Side-chain substitutions in a minibinder against sporulation protein YqfC

The target is sporulation protein YqfC from Thermoactinomycetaceae, or possibly one domain of it: MRKMSSKLRKRAFQWLDLPSDVTSDVPRIQMIGSHQIAVENYREVTHFSDGELRLRLSEGSLRITGAQLTIRAIYRDEVWIEGNIHGIEFAK

The starting design is a minibinder of 68 residues: SDEERKERIRENIRSVEQLLAVLRASLSKAQNAPDAGSPEGQRQIRALKRQIAFDKEMLADLKADLAQ

Modelled complex:
Amino acid sequence: MRKMSSKLRKRAFQWLDLPSDVTSDVPRIQMIGSHQIAVENYREVTHFSDGELRLRLSEGSLRITGAQLTIRAIYRDEVWIEGNIHGIEFAK
Amino acid sequence: SDEERKERIRENIRSVEQLLAVLRASLSKAQNAPDAGSPEGQRQIRALKRQIAFDKEMLADLKADLAQ
Repeated sequence: MRKMSSKLRKRAFQWLDLPSDVTSDVPRIQMIGSHQIAVENYREVTHFSDGELRLRLSEGSLRITGAQLTIRAIYRDEVWIEGNIHGIEFAK
Repeated sequence: SDEERKERIRENIRSVEQLLAVLRASLSKAQNAPDAGSPEGQRQIRALKRQIAFDKEMLADLKADLAQ
């Protein structure tokens, strides 16, 4: 019954301080070291494995590669990923 | 307002349900793949099962929050 840690939850709330009407179609990516990444204004998760996550964006897609990847939180327009992040790539 | 909170929770529920559908399809595909018995195939299957279990708990938590 383990939930997302309170630290991770608090950081997700802090990212909600930005004006939503200015950034609603622009993906925003924040990394904390090489182990945590949050993506705002994504549209959907299209693929998941412990080595790869793909997200559809308003324009194109985002590919996150790594090891032991997990989705720690997901909301309508925000997803938080944890693991050993090796790379991120925007694609069409 | 309380109605805005509930609508955000409903939207989040829909997002988790959509993710679960993707995960279940990926799990079925991994279980039926030619390499399902290999160490890498089994690692993938375990990772998908863990993610599904975690997201089912998140869904339950969201539904409980909605009822409040």

The site spans two stretches of the target, E44 to S49 and T70 to Y75, both in strands, with loop residues Y42, D50 and R76 beside them. The binder covers it with two helices. Helix 1 presents E11, N12, S15, L19 and L23, and helix 2 presents Q44, A47, L48, Q51 and F54. All structures and outcomes here come from computation, not from experiment. Each variant is made from the best design so far, the incumbent, and compared with it.

What does N12->L do in helix 1, where the asparagine rests against target Y75 and hydrogen-bonds to the backbone of target R76? The variant is predicted to bind far more weakly, and no reliable bound arrangement emerges. Leucine is similar in size but has no amide, so the missing hydrogen bond is a likely cause.

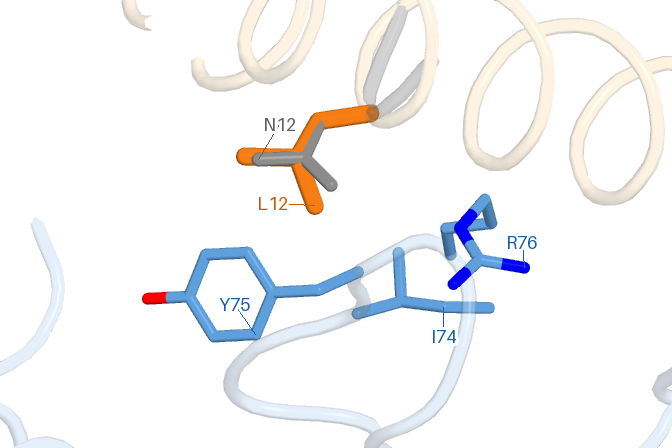
N12->L near target I74, Y75 and R76, with the old side chain in gray, the new one in orange and target residues in blue. In every panel, a dashed line is a polar contact in that particular model; the description keeps to bonds found in a majority of the models.

Binder E11, also in helix 1, lies against target R76 and forms a salt bridge with it. How does E11->Q fare? It underperforms badly in silico and cannot be placed on the target with confidence. Glutamine keeps the shape of glutamate without the charge, which suggests that the arginine needs a negative partner.

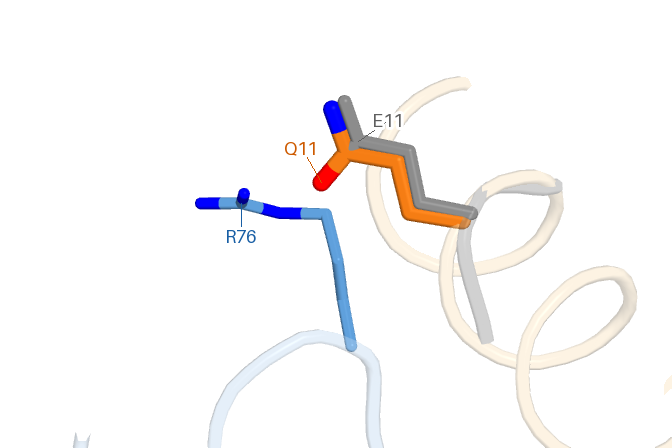
E11->Q beside target R76.

What follows from S15->A, which removes a helix 1 hydroxyl that bonds to the backbone of target R76? The substitution is expected to help, and this variant becomes the incumbent. Binder A15 now touches target Y75. Alanine favors helices and offers the ring a nonpolar surface, which may outweigh the lost bond.

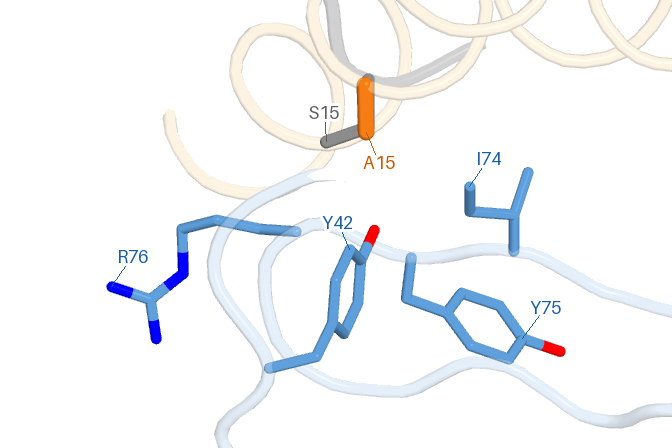
S15->A among target Y42, I74, Y75 and R76.

Binder N12 meets target Y75 and R76, while L23, farther along helix 1, leans on target F48. What happens with N12->S and L23->K together? Predicted binding is much worse, and the complex has no dependable structure. Serine may be too short to reach the target backbone, and lysine brings a charge to an aromatic patch. Either could be responsible.

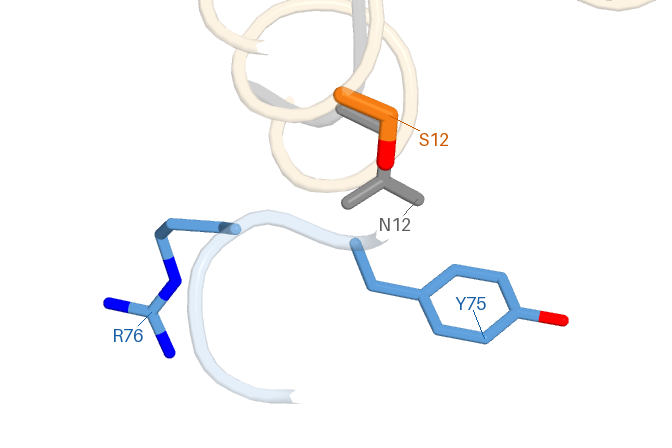
N12->S with target Y75 and R76.

How does the binder respond to Q18->H with F54->I, given that Q18 in helix 1 has no lasting target contact and F54 in helix 2 lies against target R72? This variant is predicted to bind more tightly, and both substitutions are carried forward. H18 sits against target E44 and hydrogen-bonds to the backbone of V45, while I54 only grazes target T70, I71 and R72. Binder M58 gains contact with target I74, and binder Q44 loses its bond to the target D50 backbone. The new attachment to the strand may help, but neither substitution can be credited alone.

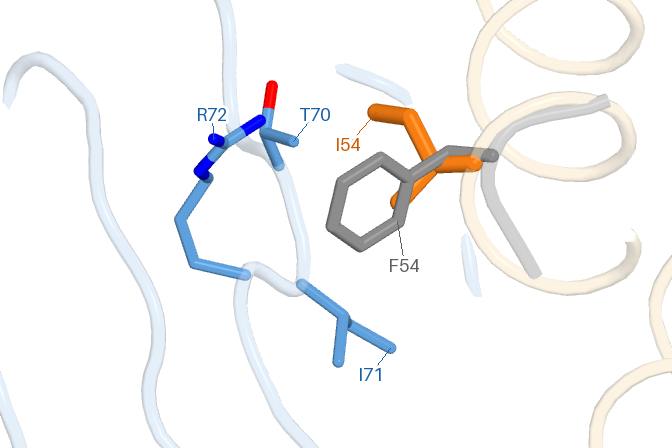
F54->I next to target T70, I71 and R72.

What if N12->A leaves just a methyl group where the binder's amide meets target Y75 and R76? The change is expected to hurt severely. The alanine merely brushes target I74 and Y75. Although binder A15 picks up contact with Y75, H18 loses its bond to target V45 and M58 leaves target I74. The asparagine therefore seems to help position other parts of the interface.

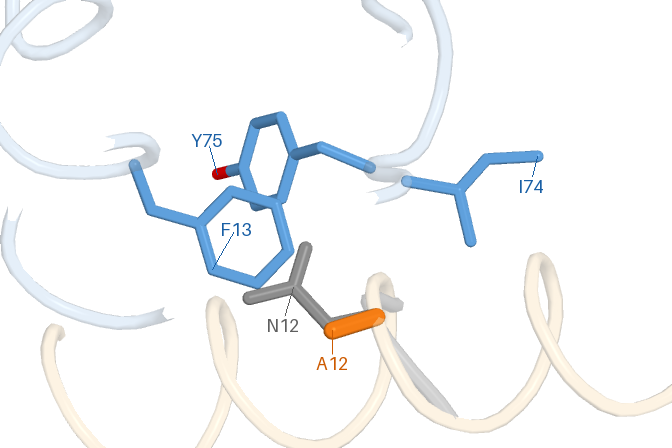
N12->A with target F13, I74 and Y75.

N12->W puts a large ring at that same position by target Y75 and R76, and M58->I replaces a helix 2 methionine lying across target A73, I74 and Y75. How does the pair do? It underperforms the incumbent in silico by a wide margin. The tryptophan contacts target A12 and Y75 and bonds to the I74 backbone, while I58 scarcely reaches target R72. Hydrogen bonds also appear from binder R8 to the target W15 backbone and from binder H18 to target E44. These gains apparently cannot replace the R76 bond, the methionine's packing, or both.

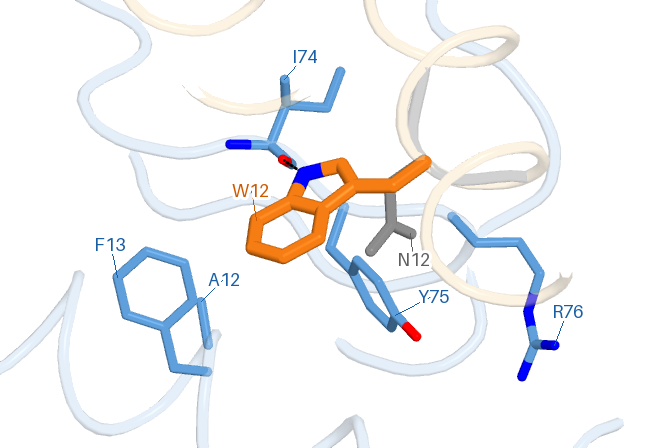
N12->W among target A12, F13, I74, Y75 and R76.

Binder Q51 in helix 2 nestles against target F48 and I71 and bonds to the I71 backbone, much as N12 bonds to that of target R76. What comes of N12->I plus Q51->V? Binding is predicted to be far weaker, with no trustworthy placement of the binder. Neither branched hydrocarbon can form a side-chain hydrogen bond, a plausible cause, though their separate effects are unknown.

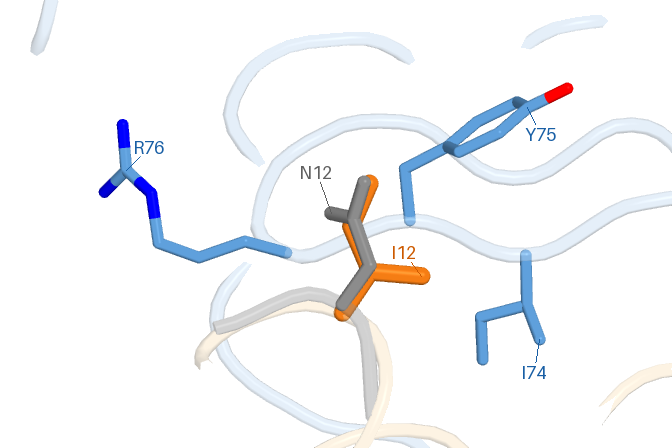
N12->I near target I74, Y75 and R76.

What is the effect of I54->V, which shortens a helix 2 side chain in light contact with target T70, I71 and R72? The variant is predicted to bind worse, so I54 stays. Valine makes no persistent contact, binder Q44 loses a hydrogen bond to target D50, and binder M58 parts from target I74. Isoleucine's extra carbon may help seat the helix.

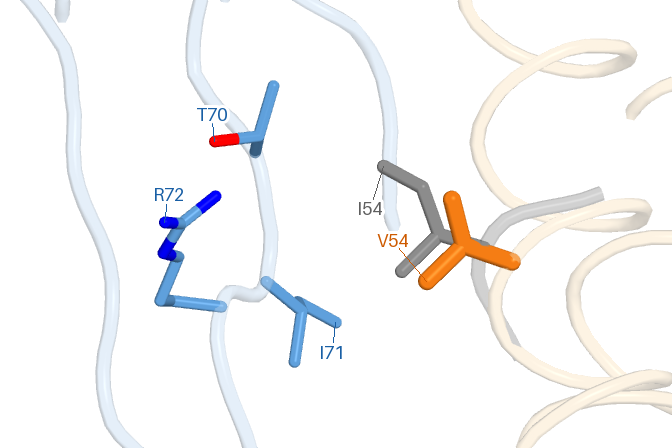
I54->V alongside target T70, I71 and R72.

Binder H18 engages target E44 and V45, and Q44 in helix 2 hydrogen-bonds to target D50. Where do H18->N and Q44->N leave the design? Predicted binding is about the same, and the incumbent is kept. N18 has no stable partner, but N44 touches target S49 and bonds to the D50 backbone, and binder A15 gains contact with target Y75. The gains may offset the loss, or the histidine's contacts may be dispensable.

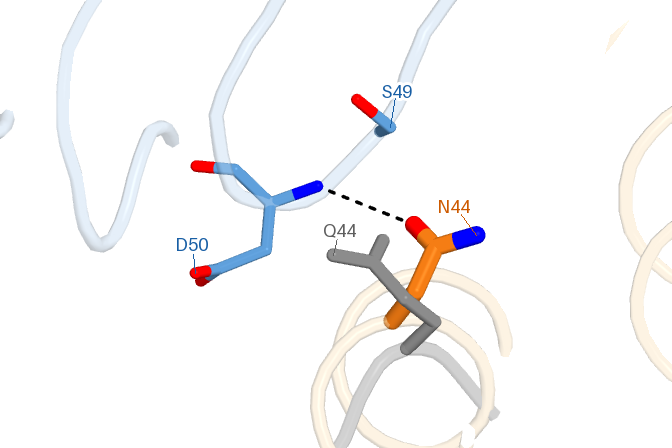
Q44->N beside target S49 and D50.

How do N12->T and M58->Y perform, replacing the binder's asparagine at target Y75 and R76 and its methionine over target A73 to Y75? Together they are expected to hurt greatly. Threonine still touches Y75 but makes no bond to R76, while the new tyrosine contacts target I74 and bonds to its backbone. The missing R76 bond fits the earlier results at position 12, although the bulk of Y58 could contribute.

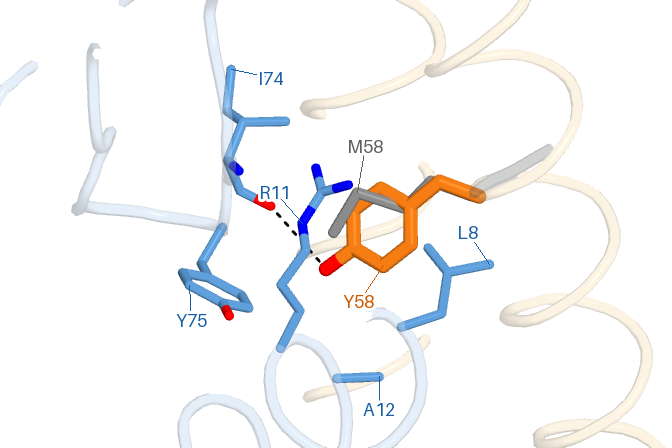
M58->Y with target L8, R11, A12, I74 and Y75.

What does L23->V do to the helix 1 position that rests on target F48? The variant outperforms the incumbent in silico and takes its place. Valine keeps the F48 contact. Binder A15 and V16 gain contacts with target Y75 and I74 respectively, and H18 adds a hydrogen bond to target E44. Meanwhile binder L19 leaves target V45, and Q44 loses its bond to target D50. A shorter nonpolar side chain may let helix 1 settle more favorably along the site.

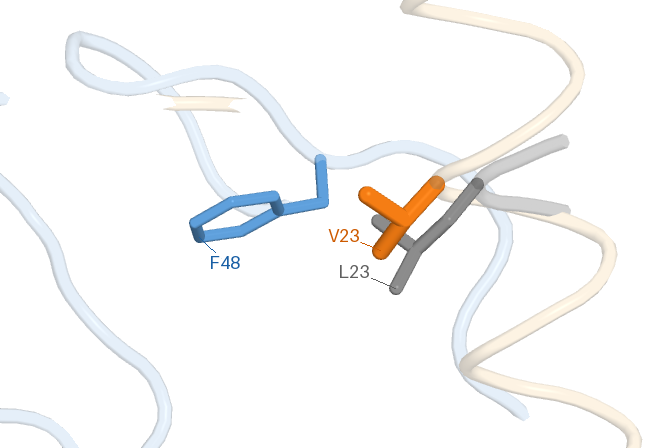
L23->V against target F48.

Binder Q51 touches target F48 and I71 and bonds to the I71 backbone. What happens with Q51->L alone? The design is predicted to bind much more weakly, and no convincing complex forms in the model. Leucine should suit these nonpolar neighbors, so the result points to the amide's hydrogen bond as the feature that matters.

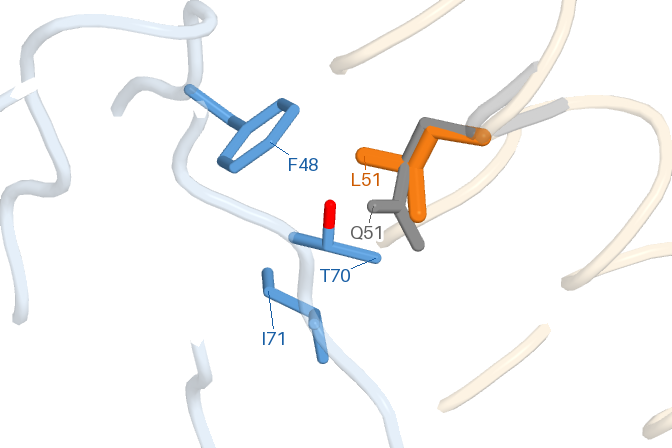
Q51->L near target F48, T70 and I71.

What about N12->E, at the binder's contact with target Y75 and R76, combined with R43->M, at a helix 2 residue that only skims target D50? This variant is predicted to bind worse, though the drop is smaller than for the other variants at position 12. E12 keeps the Y75 contact without the R76 bond, M43 has no consistent contact, and binder M58 loses touch with target A73. A charged glutamate cannot donate a hydrogen bond as asparagine can, which may explain the loss. The contacts do not explain why it is milder.

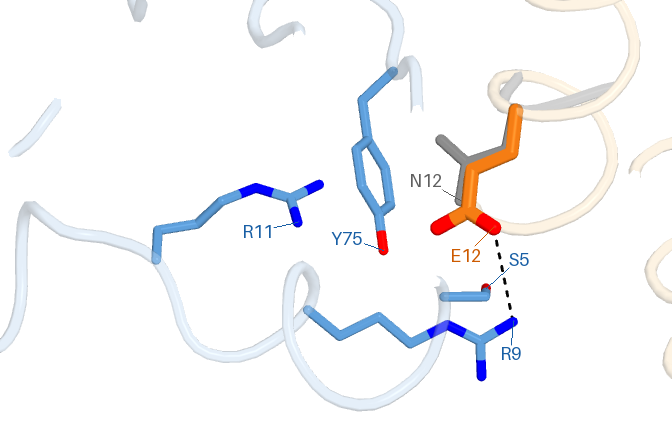
N12->E with target S5, R9, R11 and Y75.

Binder P39 lies in helix 2 and makes no regular contact with the target. How does P39->E compare? Predicted binding is essentially unchanged, and the proline is retained. Glutamate also finds no target partner, probably because the position lies outside the interface.

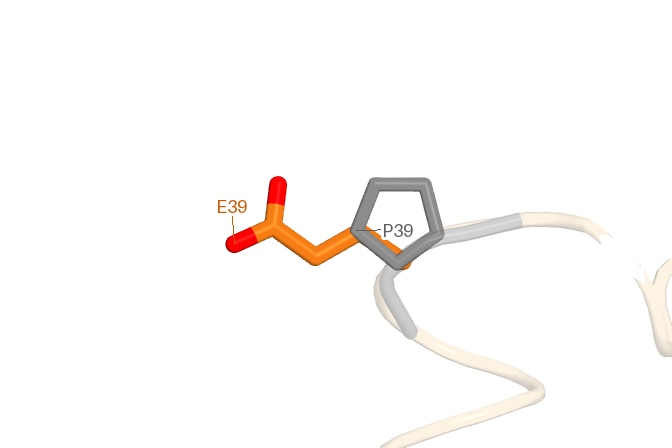
P39->E, with no target residue close enough to be drawn.

What results from H18->F, when the helix 1 histidine lies against target E44 and V45 and hydrogen-bonds to E44 and the V45 backbone? The variant underperforms heavily in silico. The binder adopts a different pose, with F18 against target Y75. Lost bonds may not be the whole reason, since asparagine is tolerated here alongside Q44->N. A larger, wholly nonpolar ring may fit poorly beside the acidic E44 and favor another surface.

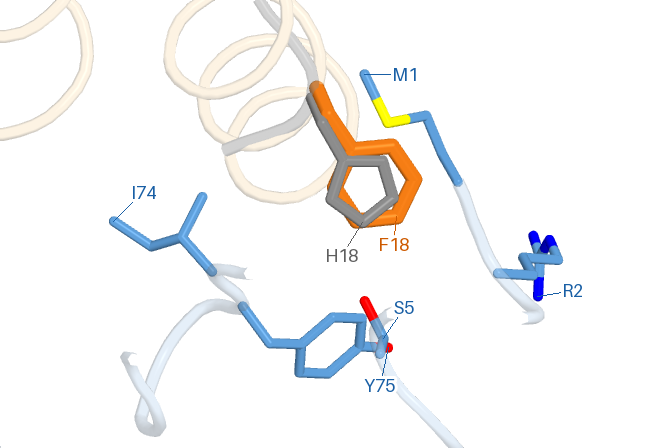
H18->F with target M1, R2, S5, I74 and Y75.

The best design overall carries S15->A, Q18->H, L23->V and F54->I, has a confidently modelled interface, and is predicted to bind far more tightly than the start: SDEERKERIRENIRAVEHLLAVVRASLSKAQNAPDAGSPEGQRQIRALKRQIAIDKEMLADLKADLAQ

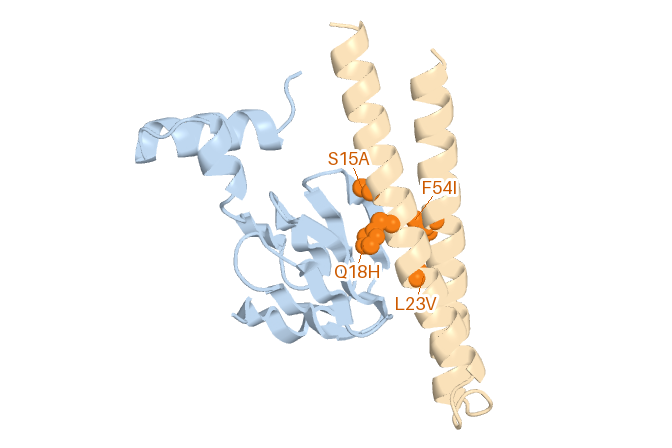
The whole final complex, with the target in pale blue, the binder in pale orange and the side chains that differ from the start as orange spheres.

The predictions favor a binder that places polar side chains on this target's backbone and pairs an acid with its R76. That means asparagine at binder position 12 for the R76 backbone, glutamine at 51 for the I71 backbone, and glutamate at 11 for the salt bridge. At 18 they favor a polar residue, with histidine reaching target E44 and V45. In the best design, binder S26 also bonds to the backbone of target F48.

Around these bonds, the predictions favor aliphatic side chains: alanine at 15 by target Y75, valine at 23 on target F48, and isoleucine over valine at 54. Binder V16, L19, V22, L48 and M58 complete the modelled nonpolar surface over target V45, F48, I71, A73 and I74, though none is tested alone. The changes to avoid, on these predictions, are removing the charge at 11, replacing the amide at 12 or 51, and putting phenylalanine at 18.